Side-chain swaps in a nanobody designed against ZapA

The target is the bacterial cell division protein ZapA.

Target sequence: MAQVDITIHGRRYGISCQDGQEQRVSDLSRYVDERLHDIASAGAAASESHLLVLTTLMLADEIFDLRADLDNLGGQVRNDESAREEEALIIEAIDTLAGRIDTIAKRIQNL

Starting nanobody, numbered sequentially along the chain: QVQLQESGGGLVQPGGSLRLSCAASGTDFRYNAMGWYRQAPGKERELVASIAGKLITKYAESVEGRFTISRDNVKNTLYLQMNSLKPEDTAMYYCRDITSDSWGQGTQVTVSS

Here is the predicted structure of the unmutated complex.
């Protein structure tokens, strides 16, 4: 069991964590504090508790945006594979047409 | 370095509308606090509206209900939609990255008949 001191909005908190997770907890606290500072700087919070609620909502909105981005990326991968399949079909059609043109050209030559 | 460029100012009649834009570069635009400020001749620069993230906003009392701040994080652009404009809204309007304390050059808004 390890203890990590973090600072959020100028206040210190002791956080218990698993051994080896101290840096992770510190990194997370810095990330949260930066988002909180943005909200505080915008002047949108009426109190410290309101500021924490707004920070929580901002972080949740970020998670929703990241989830949406991942869904779009997954859909984009499927669309890219469909496009490659369509390209293969187009190439096959072009090769078929080229073969027909060659056949027609040979018929013209043998006239 | 953060660079901010405002556009969309101009002359408009009372009751009219304008939309200001602020193109931002050199910042992580997704998370920073951004704001619009204005300064009329002989007056101090005042906050008009601020935004943190996409959802958390604050407005000056004099513009609440008439102005809307928003941001497009794909285009890295901050907006101010100004409706029901009044002569007292006449000022130089500045875009600010509040987190980095960086300012744009300003765009003039003039409301007169």
């Amino acid at each position: 069991m390890a203890q990590v001191d973090i600072t959020i909005h100028g206040r210190r908190y002791g956080i218990s964590c698993q051994d080896g997770q101290e840096q992770r907890v510190s990194d997370l606290s810095r990330y949260v504090d930066e988002r909180l500072h943005d909200i505080a700087s915008a002047g949108a919070a009426a109190s410290e508790s309101h500021l924490l609620v707004l920070t929580t909502l901002m972080l949740a909105d970020e998670i929703f945006d990241l989830r949406a981005d991942l869904d779009n990326l997954g859909g984009q991968v499927r669309n890219d594979e469909s496009a490659r399949e369509e390209e293969a079909l187009i190439i096959e059609a072009i090769d078929t047409l080229a073969g027909r043109i060659d056949t027609i050209a040979k018929r013209i030559q043998n006239l | 370095q953060v660079q901010l460029q405002e556009s969309g100012g101009g002359l408009v009649q009372p009751g009219g509308s304008l939309r200001l834009s602020c193109a931002a570069s050199g910042t992580d635009f997704r998370y920073n606090a951004m704001g619009w400020y204005r300064q009329a001749p002989g007056k101090e620069r005042e906050l008009v509206a601020s935004i943190a993230g996409k959802l958390i906003t604050k407005y000056a009392e004099s513009v609440e209900g008439r102005f809307t701040i928003s941001r497009d994080n794909v285009k890295n652009t901050l907006y101010l939609q100004m409706n029901s404009l009044k002569p007292e809204d006449t000022a130089m309007y500045y875009c600010r990255d509040i987190t980095s304390d960086s300012w744009g050059q300003g765009t003039q808004v003039t409301v007169s008949s």

All structures here are computer models, and every binding outcome is predicted from them rather than measured.

Mutant 1. With A52Q and I98P, the modelled complex seems far more loosely bound than with the starting nanobody. Originally, A52 in CDR2 rests against target I39, and I98 in CDR3 against target S41. The mutant has no reliable pose. Glutamine may crowd the nonpolar contact, or proline may distort CDR3. The starting nanobody remains the working design.

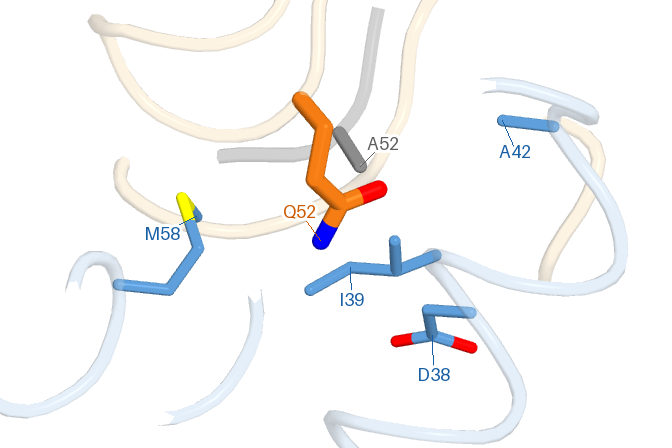
A52Q beside target D38, I39, A42 and M58, with the old side chain gray, the new one orange and target residues blue. Throughout, dashed lines are the polar contacts of just the one model drawn; the discussion ignores those that don't recur across predictions.

Mutant 2. Predicted binding after S50N and T99H is improved. In CDR2, N50 keeps serine's contact with target A42 and its hydrogen bond to that residue's backbone. In CDR3, H99 keeps threonine's hydrogen bond to target D38 and also packs against it. Binder R30 gains a salt bridge to target D69 and binder I98 reaches target A42, while binder K58 loses its hydrogen bond to the target G43 backbone. Slightly larger polar side chains may add contact while preserving their bonds. Both swaps enter the working design.

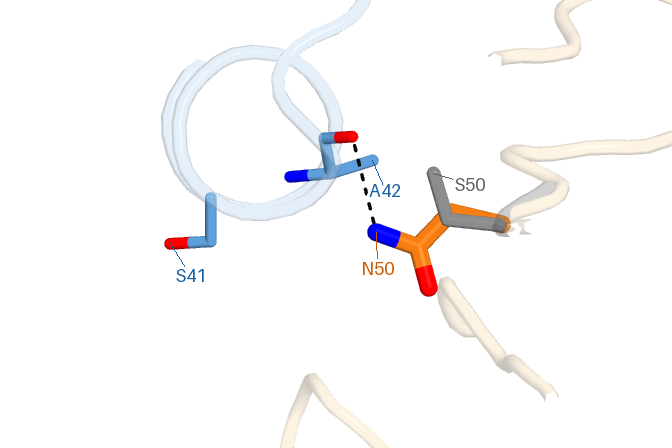
S50N beside target S41 and A42.

Mutant 3. Grafting R30H and A33V onto CDR1 of the working design loosens its predicted grip. H30 gives up the salt bridge to target D69. V33 still touches target D38 but lacks alanine's backbone hydrogen bond to it. Binder K58 gains contact with target A44, but binder Y31 leaves target R35, and binder A52 and I56 both leave target I39. The branched valine may push the surfaces apart. Neither swap is kept.

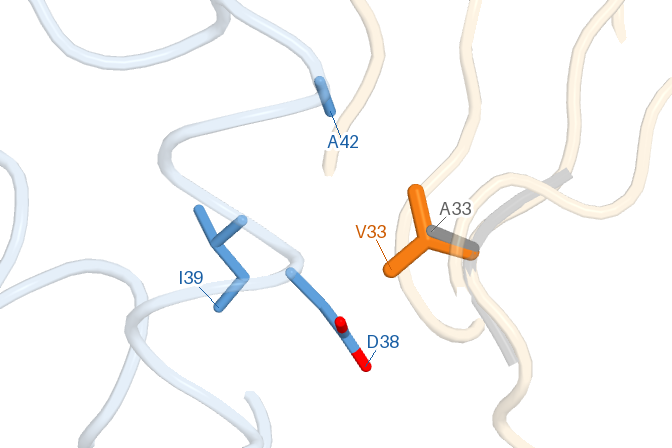
A33V near target D38, I39 and A42, with the old binder overlaid on the new pose.

Mutant 4. In the model, the Y31H and N32Q mutant binds about as favorably as the working design. Binder Y31 lies against target R35 and E62 and hydrogen-bonds to target D65, whereas H31 packs and bonds with target R35 alone. Q32, like asparagine, only grazes target D38. The binder R30 salt bridge and some CDR3 packing disappear, so these contacts may be dispensable or offset by the new bond. The working design stands.

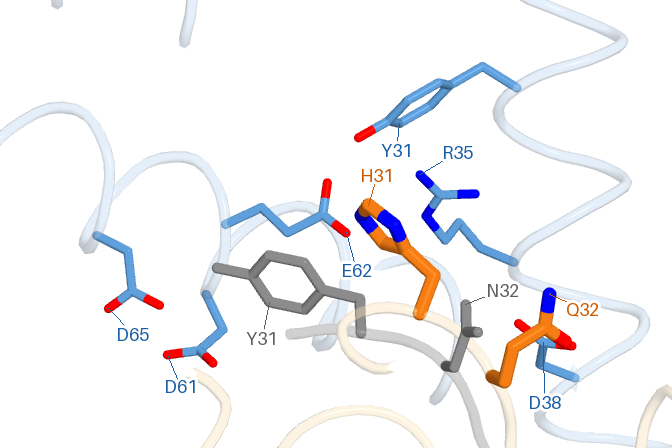
Binder swaps Y31H and N32Q, with the target's own Y31, R35, D38, D61, E62 and D65.

Mutant 5. Following N50R and G53L, the target is expected to be bound far worse than by the working design. N50 had bonded to the target A42 backbone, and G53, also in CDR2, had only brushed target M58. No dependable pose emerges. Arginine may be too long for the close approach to target A42, although leucine could also disturb the loop. Both are dropped.

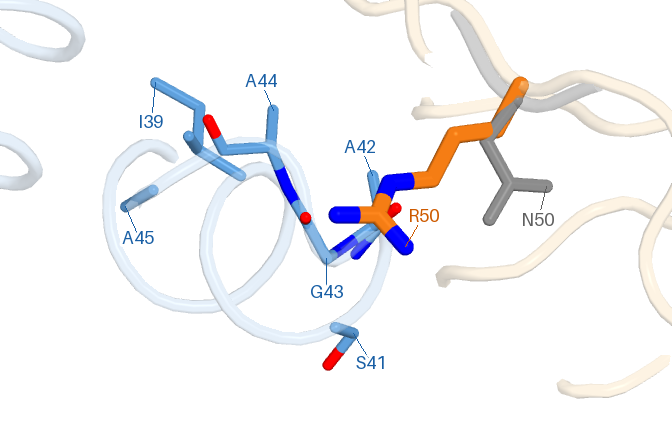
N50R overlaid on the earlier pose, near target I39 and S41 through A45.

Mutant 6. With N50G and H99Y, the modelled complex seems much more loosely bound. The model cannot place this binder with confidence. Glycine removes the side chain that bonds to the target A42 backbone, and tyrosine puts a larger ring where histidine bonds to target D38. Either could undo a polar anchor, and neither is retained.

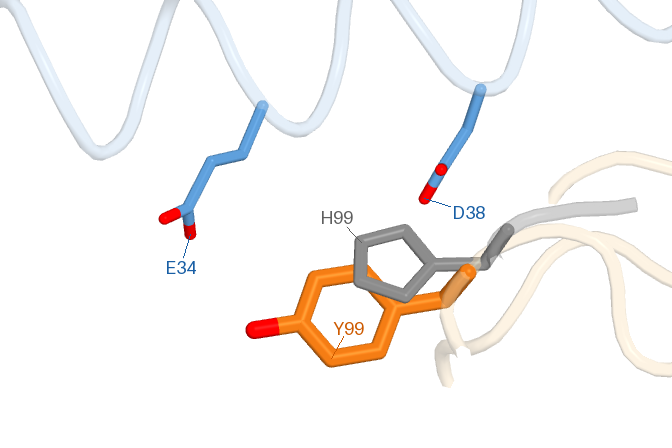
H99Y beside target E34 and D38.

Mutant 7. Computed binding after N50V and I98L is reduced. V50 still lies against target A42, but its nonpolar side chain cannot hydrogen-bond to the backbone. L98 keeps isoleucine's contact with target S41 and loses that with target A42. Binder K58 regains its bond to the target G43 backbone, apparently without making up for these losses. The working design is unchanged.

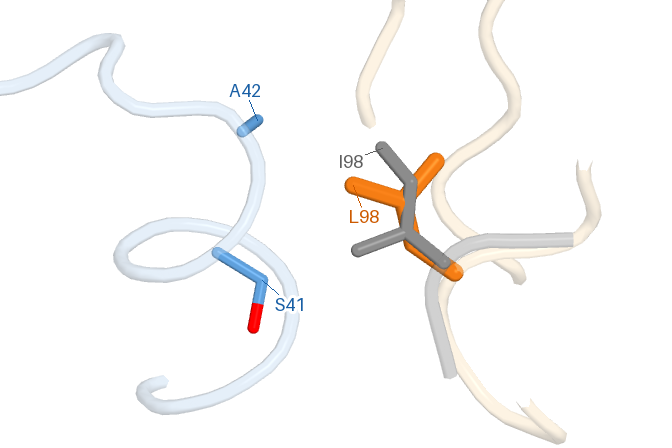
I98L beside target S41 and A42.

Mutant 8. Adding A33N and L55W greatly loosens the predicted grip. N33 touches target D38 and A42 and bonds to target S41, but alanine's backbone bond to target D38 is gone. In CDR2, leucine barely reached target D61, whereas W55 lies against target L54 and L57. Meanwhile, binder N50 loses its bond to target A42, binder A52 leaves target I39, and binder I56 leaves target L54. As with valine, extra bulk at position 33 may displace neighboring contacts. The pair is discarded.

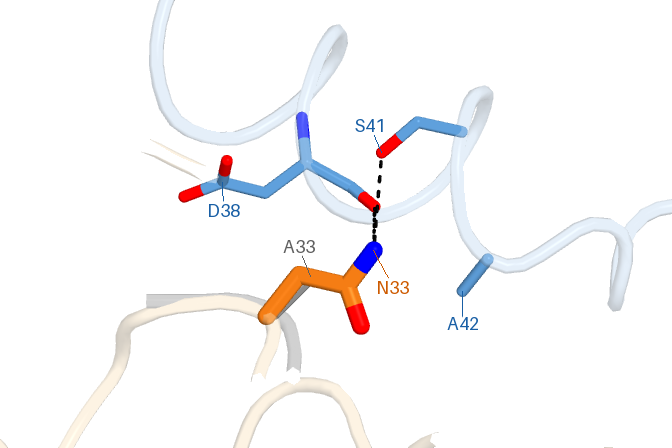
A33N beside target D38, S41 and A42.

Mutant 9. Modelled with the target, the N32Y and A52P mutant binds far less favorably than the working design. N32 had only a glancing contact with target D38, while A52 sat against target I39. No credible pose remains. Proline could strain CDR2, or tyrosine could crowd the interface from CDR1. Neither goes forward.

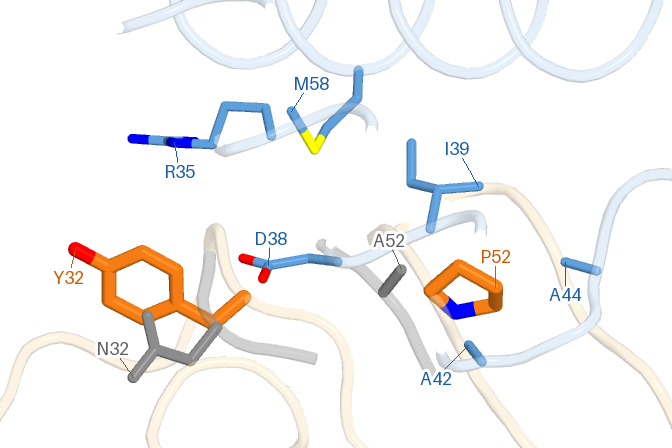
A52P and N32Y among target R35, D38, I39, A42, A44 and M58.

Mutant 10. Following N32R and H99T, the target is predicted to be bound about as well as by the working design. R32 scarcely touches target D38, despite their opposite charges. T99 keeps the hydrogen bond to that aspartate without histidine's packing. The binder R30 salt bridge and the binder I98 contact with target A42 also lapse. The hydrogen bond may therefore be what matters most at position 99. The working design keeps N32 and H99.

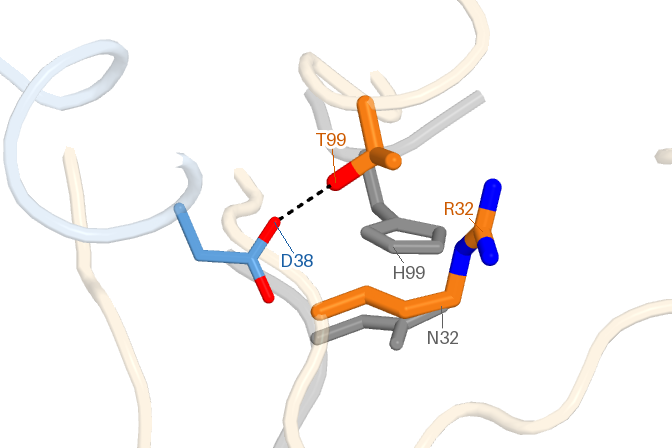
H99T and N32R around target D38.

Mutant 11. With R30Y and I56Y, the modelled complex seems more loosely bound. Y30 trades the salt bridge to target D69 for faint contact with target E62 and D65. In CDR2, I56 fits against the nonpolar target residues I39, L54 and M58. Y56 instead lies along target A42, G43 and A44, bonding to the backbone of the latter two. Since the salt bridge has lapsed before without apparent cost, leaving the hydrophobic patch is the likelier cause. Both swaps are set aside.

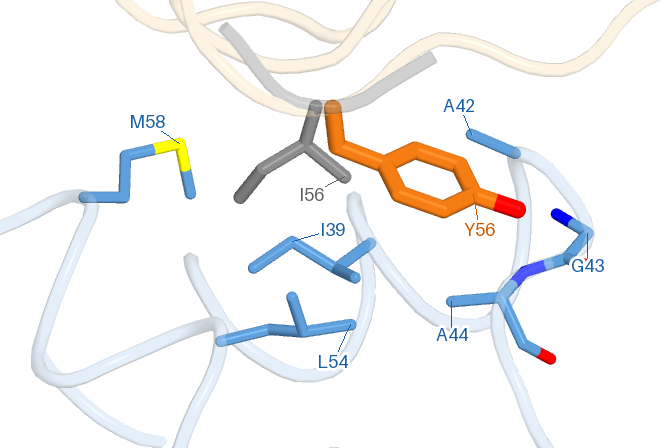
I56Y with target I39, A42, G43, A44, L54 and M58.

Mutant 12. Predicted binding after Y31M and K58S is sharply reduced. Binder Y31 had engaged target R35, E62 and D65, and binder K58 had rested on target G43. Methionine lacks tyrosine's ring and hydroxyl, and serine lacks lysine's reach. Without a trustworthy pose, the effects cannot be separated. Neither is kept.

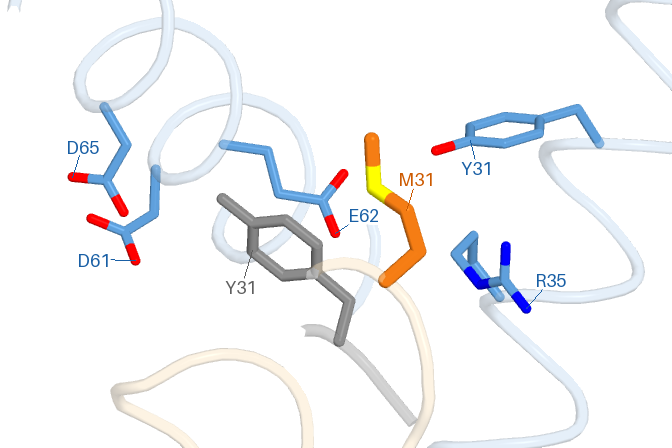
Binder swap Y31M, with the target's own Y31, R35, D61, E62 and D65.

Mutant 13. Introducing R30Q and N50Q greatly loosens the computed grip. The binder finds no convincing pose. Q30 lacks the charge that paired with target D69. Q50 retains asparagine's amide but extends it by a carbon, possibly too far to suit the target A42 backbone. The working design stays as it is.

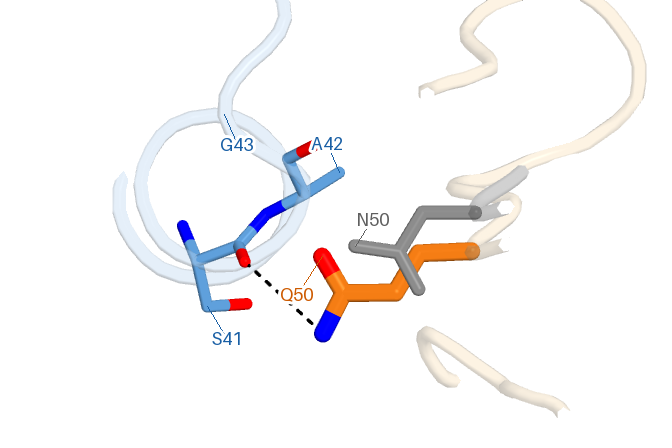
N50Q beside target S41, A42 and G43.

Mutant 14. In the model, the N50Y and L55G mutant binds much less favorably than the working design. Again the pose is unresolved. L55 had little contact to lose at target D61, though glycine could make CDR2 more flexible. Tyrosine may be too bulky for the place N50 occupies against target A42. Both are dropped.

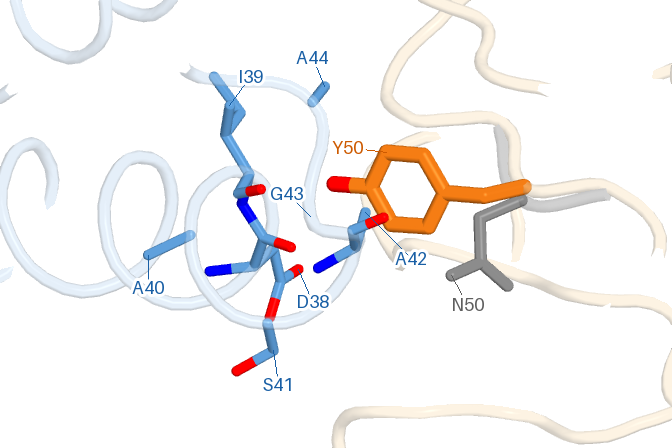
N50Y overlaid on the earlier pose, near target D38 through A44.

Mutant 15. Following D28T and L55W, the target is expected to be bound better than by the working design. Position 28 in CDR1 makes no lasting target contact with either side chain. W55 replaces leucine's marginal contact at target D61 with packing against target L54 and L57, a nonpolar surface suited to its broad ring. This probably explains the gain, though removing a negative charge near an acidic target could help. It also points to A33N as the problem in mutant 8. Both swaps join the working design.

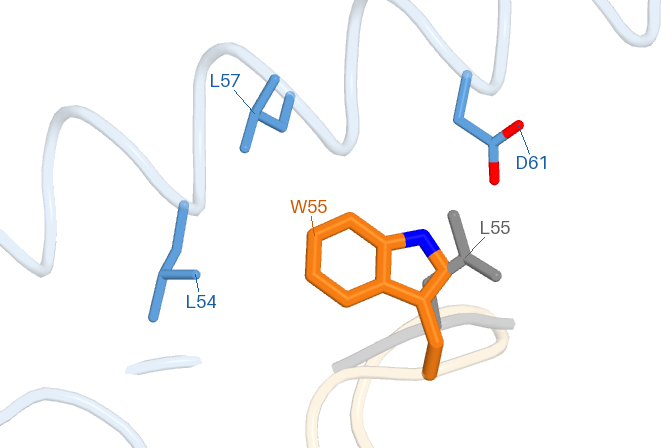
L55W beside target L54, L57 and D61.

Mutant 16. With N32R and I98K, the modelled complex seems more loosely bound. R32 again only skims target D38. K98 touches target S41 and bonds to its backbone, but loses isoleucine's contact with target A42, and binder H99 no longer packs against target D38. N32R appeared tolerated in mutant 10, so lysine is the likelier liability, perhaps fitting less snugly than isoleucine. Neither is retained.

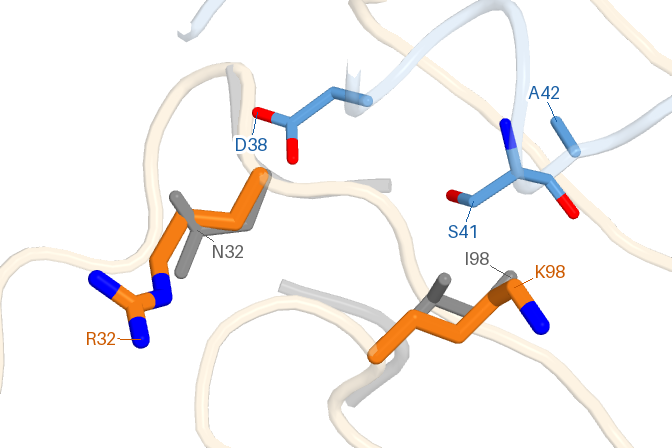
I98K and N32R near target D38, S41 and A42.

Mutant 17. Predicted binding after N32H and I56S is reduced. H32 stays as marginal to target D38 as asparagine. I56 had packed against target I39, L54 and M58, whereas the small, polar S56 barely reaches target I39, A44 and L54. Binder W55 leaves target L54 and, with binder K54, settles against target D61. Binder Y31 shifts its hydrogen bond from target D65 to E62. As with I56Y, lost hydrophobic packing plausibly explains the decline. The working design stands.

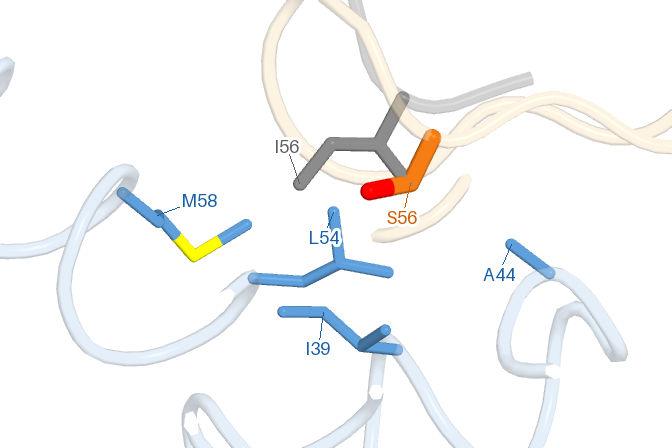
I56S with target I39, A44, L54 and M58.

Mutant 18. Grafting N32P and G53Y onto the working design improves its predicted grip. P32 still hardly touches target D38. Where glycine only brushed target M58, Y53 packs against target M58, D61 and E62 and hydrogen-bonds to D61. Binder W55 also bonds to target D61, and binder F29 meets target R35. Binder R30 loses its salt bridge, and binder Y31 its contacts with target E62 and D65. Tyrosine seems to suit this mixed nonpolar and acidic surface, though proline may contribute by reshaping CDR1. Both are carried forward.

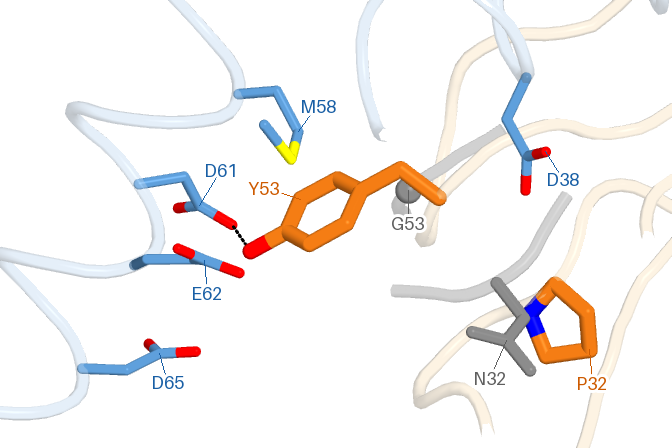
G53Y and N32P with target D38, M58, D61, E62 and D65.

Mutant 19. Modelled with the target, the A52G and Y53F mutant binds far less favorably than the working design. No pose is well supported. Glycine removes the methyl group that touches target I39, and phenylalanine removes the hydroxyl available to bond with target D61. Either loss could be responsible, and neither swap is kept.

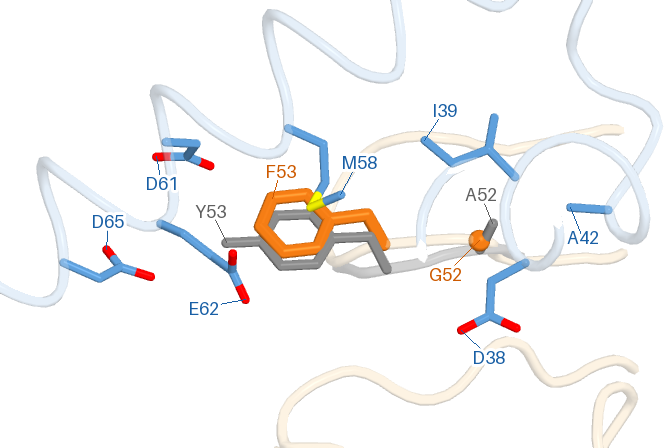
Y53F and A52G among target D38, I39, A42, M58, D61, E62 and D65.

The best design is mutant 18, which carries D28T, N32P, S50N, G53Y, L55W and T99H. It has a confidently modelled interface and is predicted to bind far better than the starting nanobody.

Final sequence: QVQLQESGGGLVQPGGSLRLSCAASGTTFRYPAMGWYRQAPGKERELVANIAYKWITKYAESVEGRFTISRDNVKNTLYLQMNSLKPEDTAMYYCRDIHSDSWGQGTQVTVSS

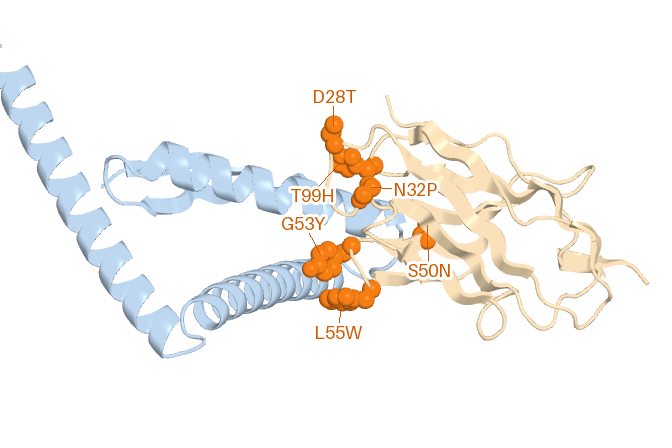
The whole final complex, with the target pale blue, the binder pale orange and side chains that differ from the start as orange spheres.

Because the swaps came in pairs, individual preferences remain inferences. The predictions favor a CDR2 that covers the target's hydrophobic helical surface, with a small A52 against target I39, an aliphatic I56 against target I39 and L54, and a broad W55 against target L57. At the adjoining acidic patch, they favor hydrogen-bonding aromatics, Y53 and W55, at target D61, and a positive K54 paired with target D61 and D65.

Around target D38 through A44, the models prefer a close fit: alanine at binder position 33, a short polar side chain such as asparagine at 50, isoleucine at 98, and a hydrogen-bonding histidine or threonine at 99. Binder F29 covers target E34, R35 and D38, and binder K58 rests on target G43 and A44. Position 32 tolerates several side chains, and the binder R30 salt bridge appears dispensable. The predictions argue against enlarging position 33, using long, bulky or non-hydrogen-bonding residues at 50, replacing A52, or trading the hydrophobic packing at 56 for polar contacts.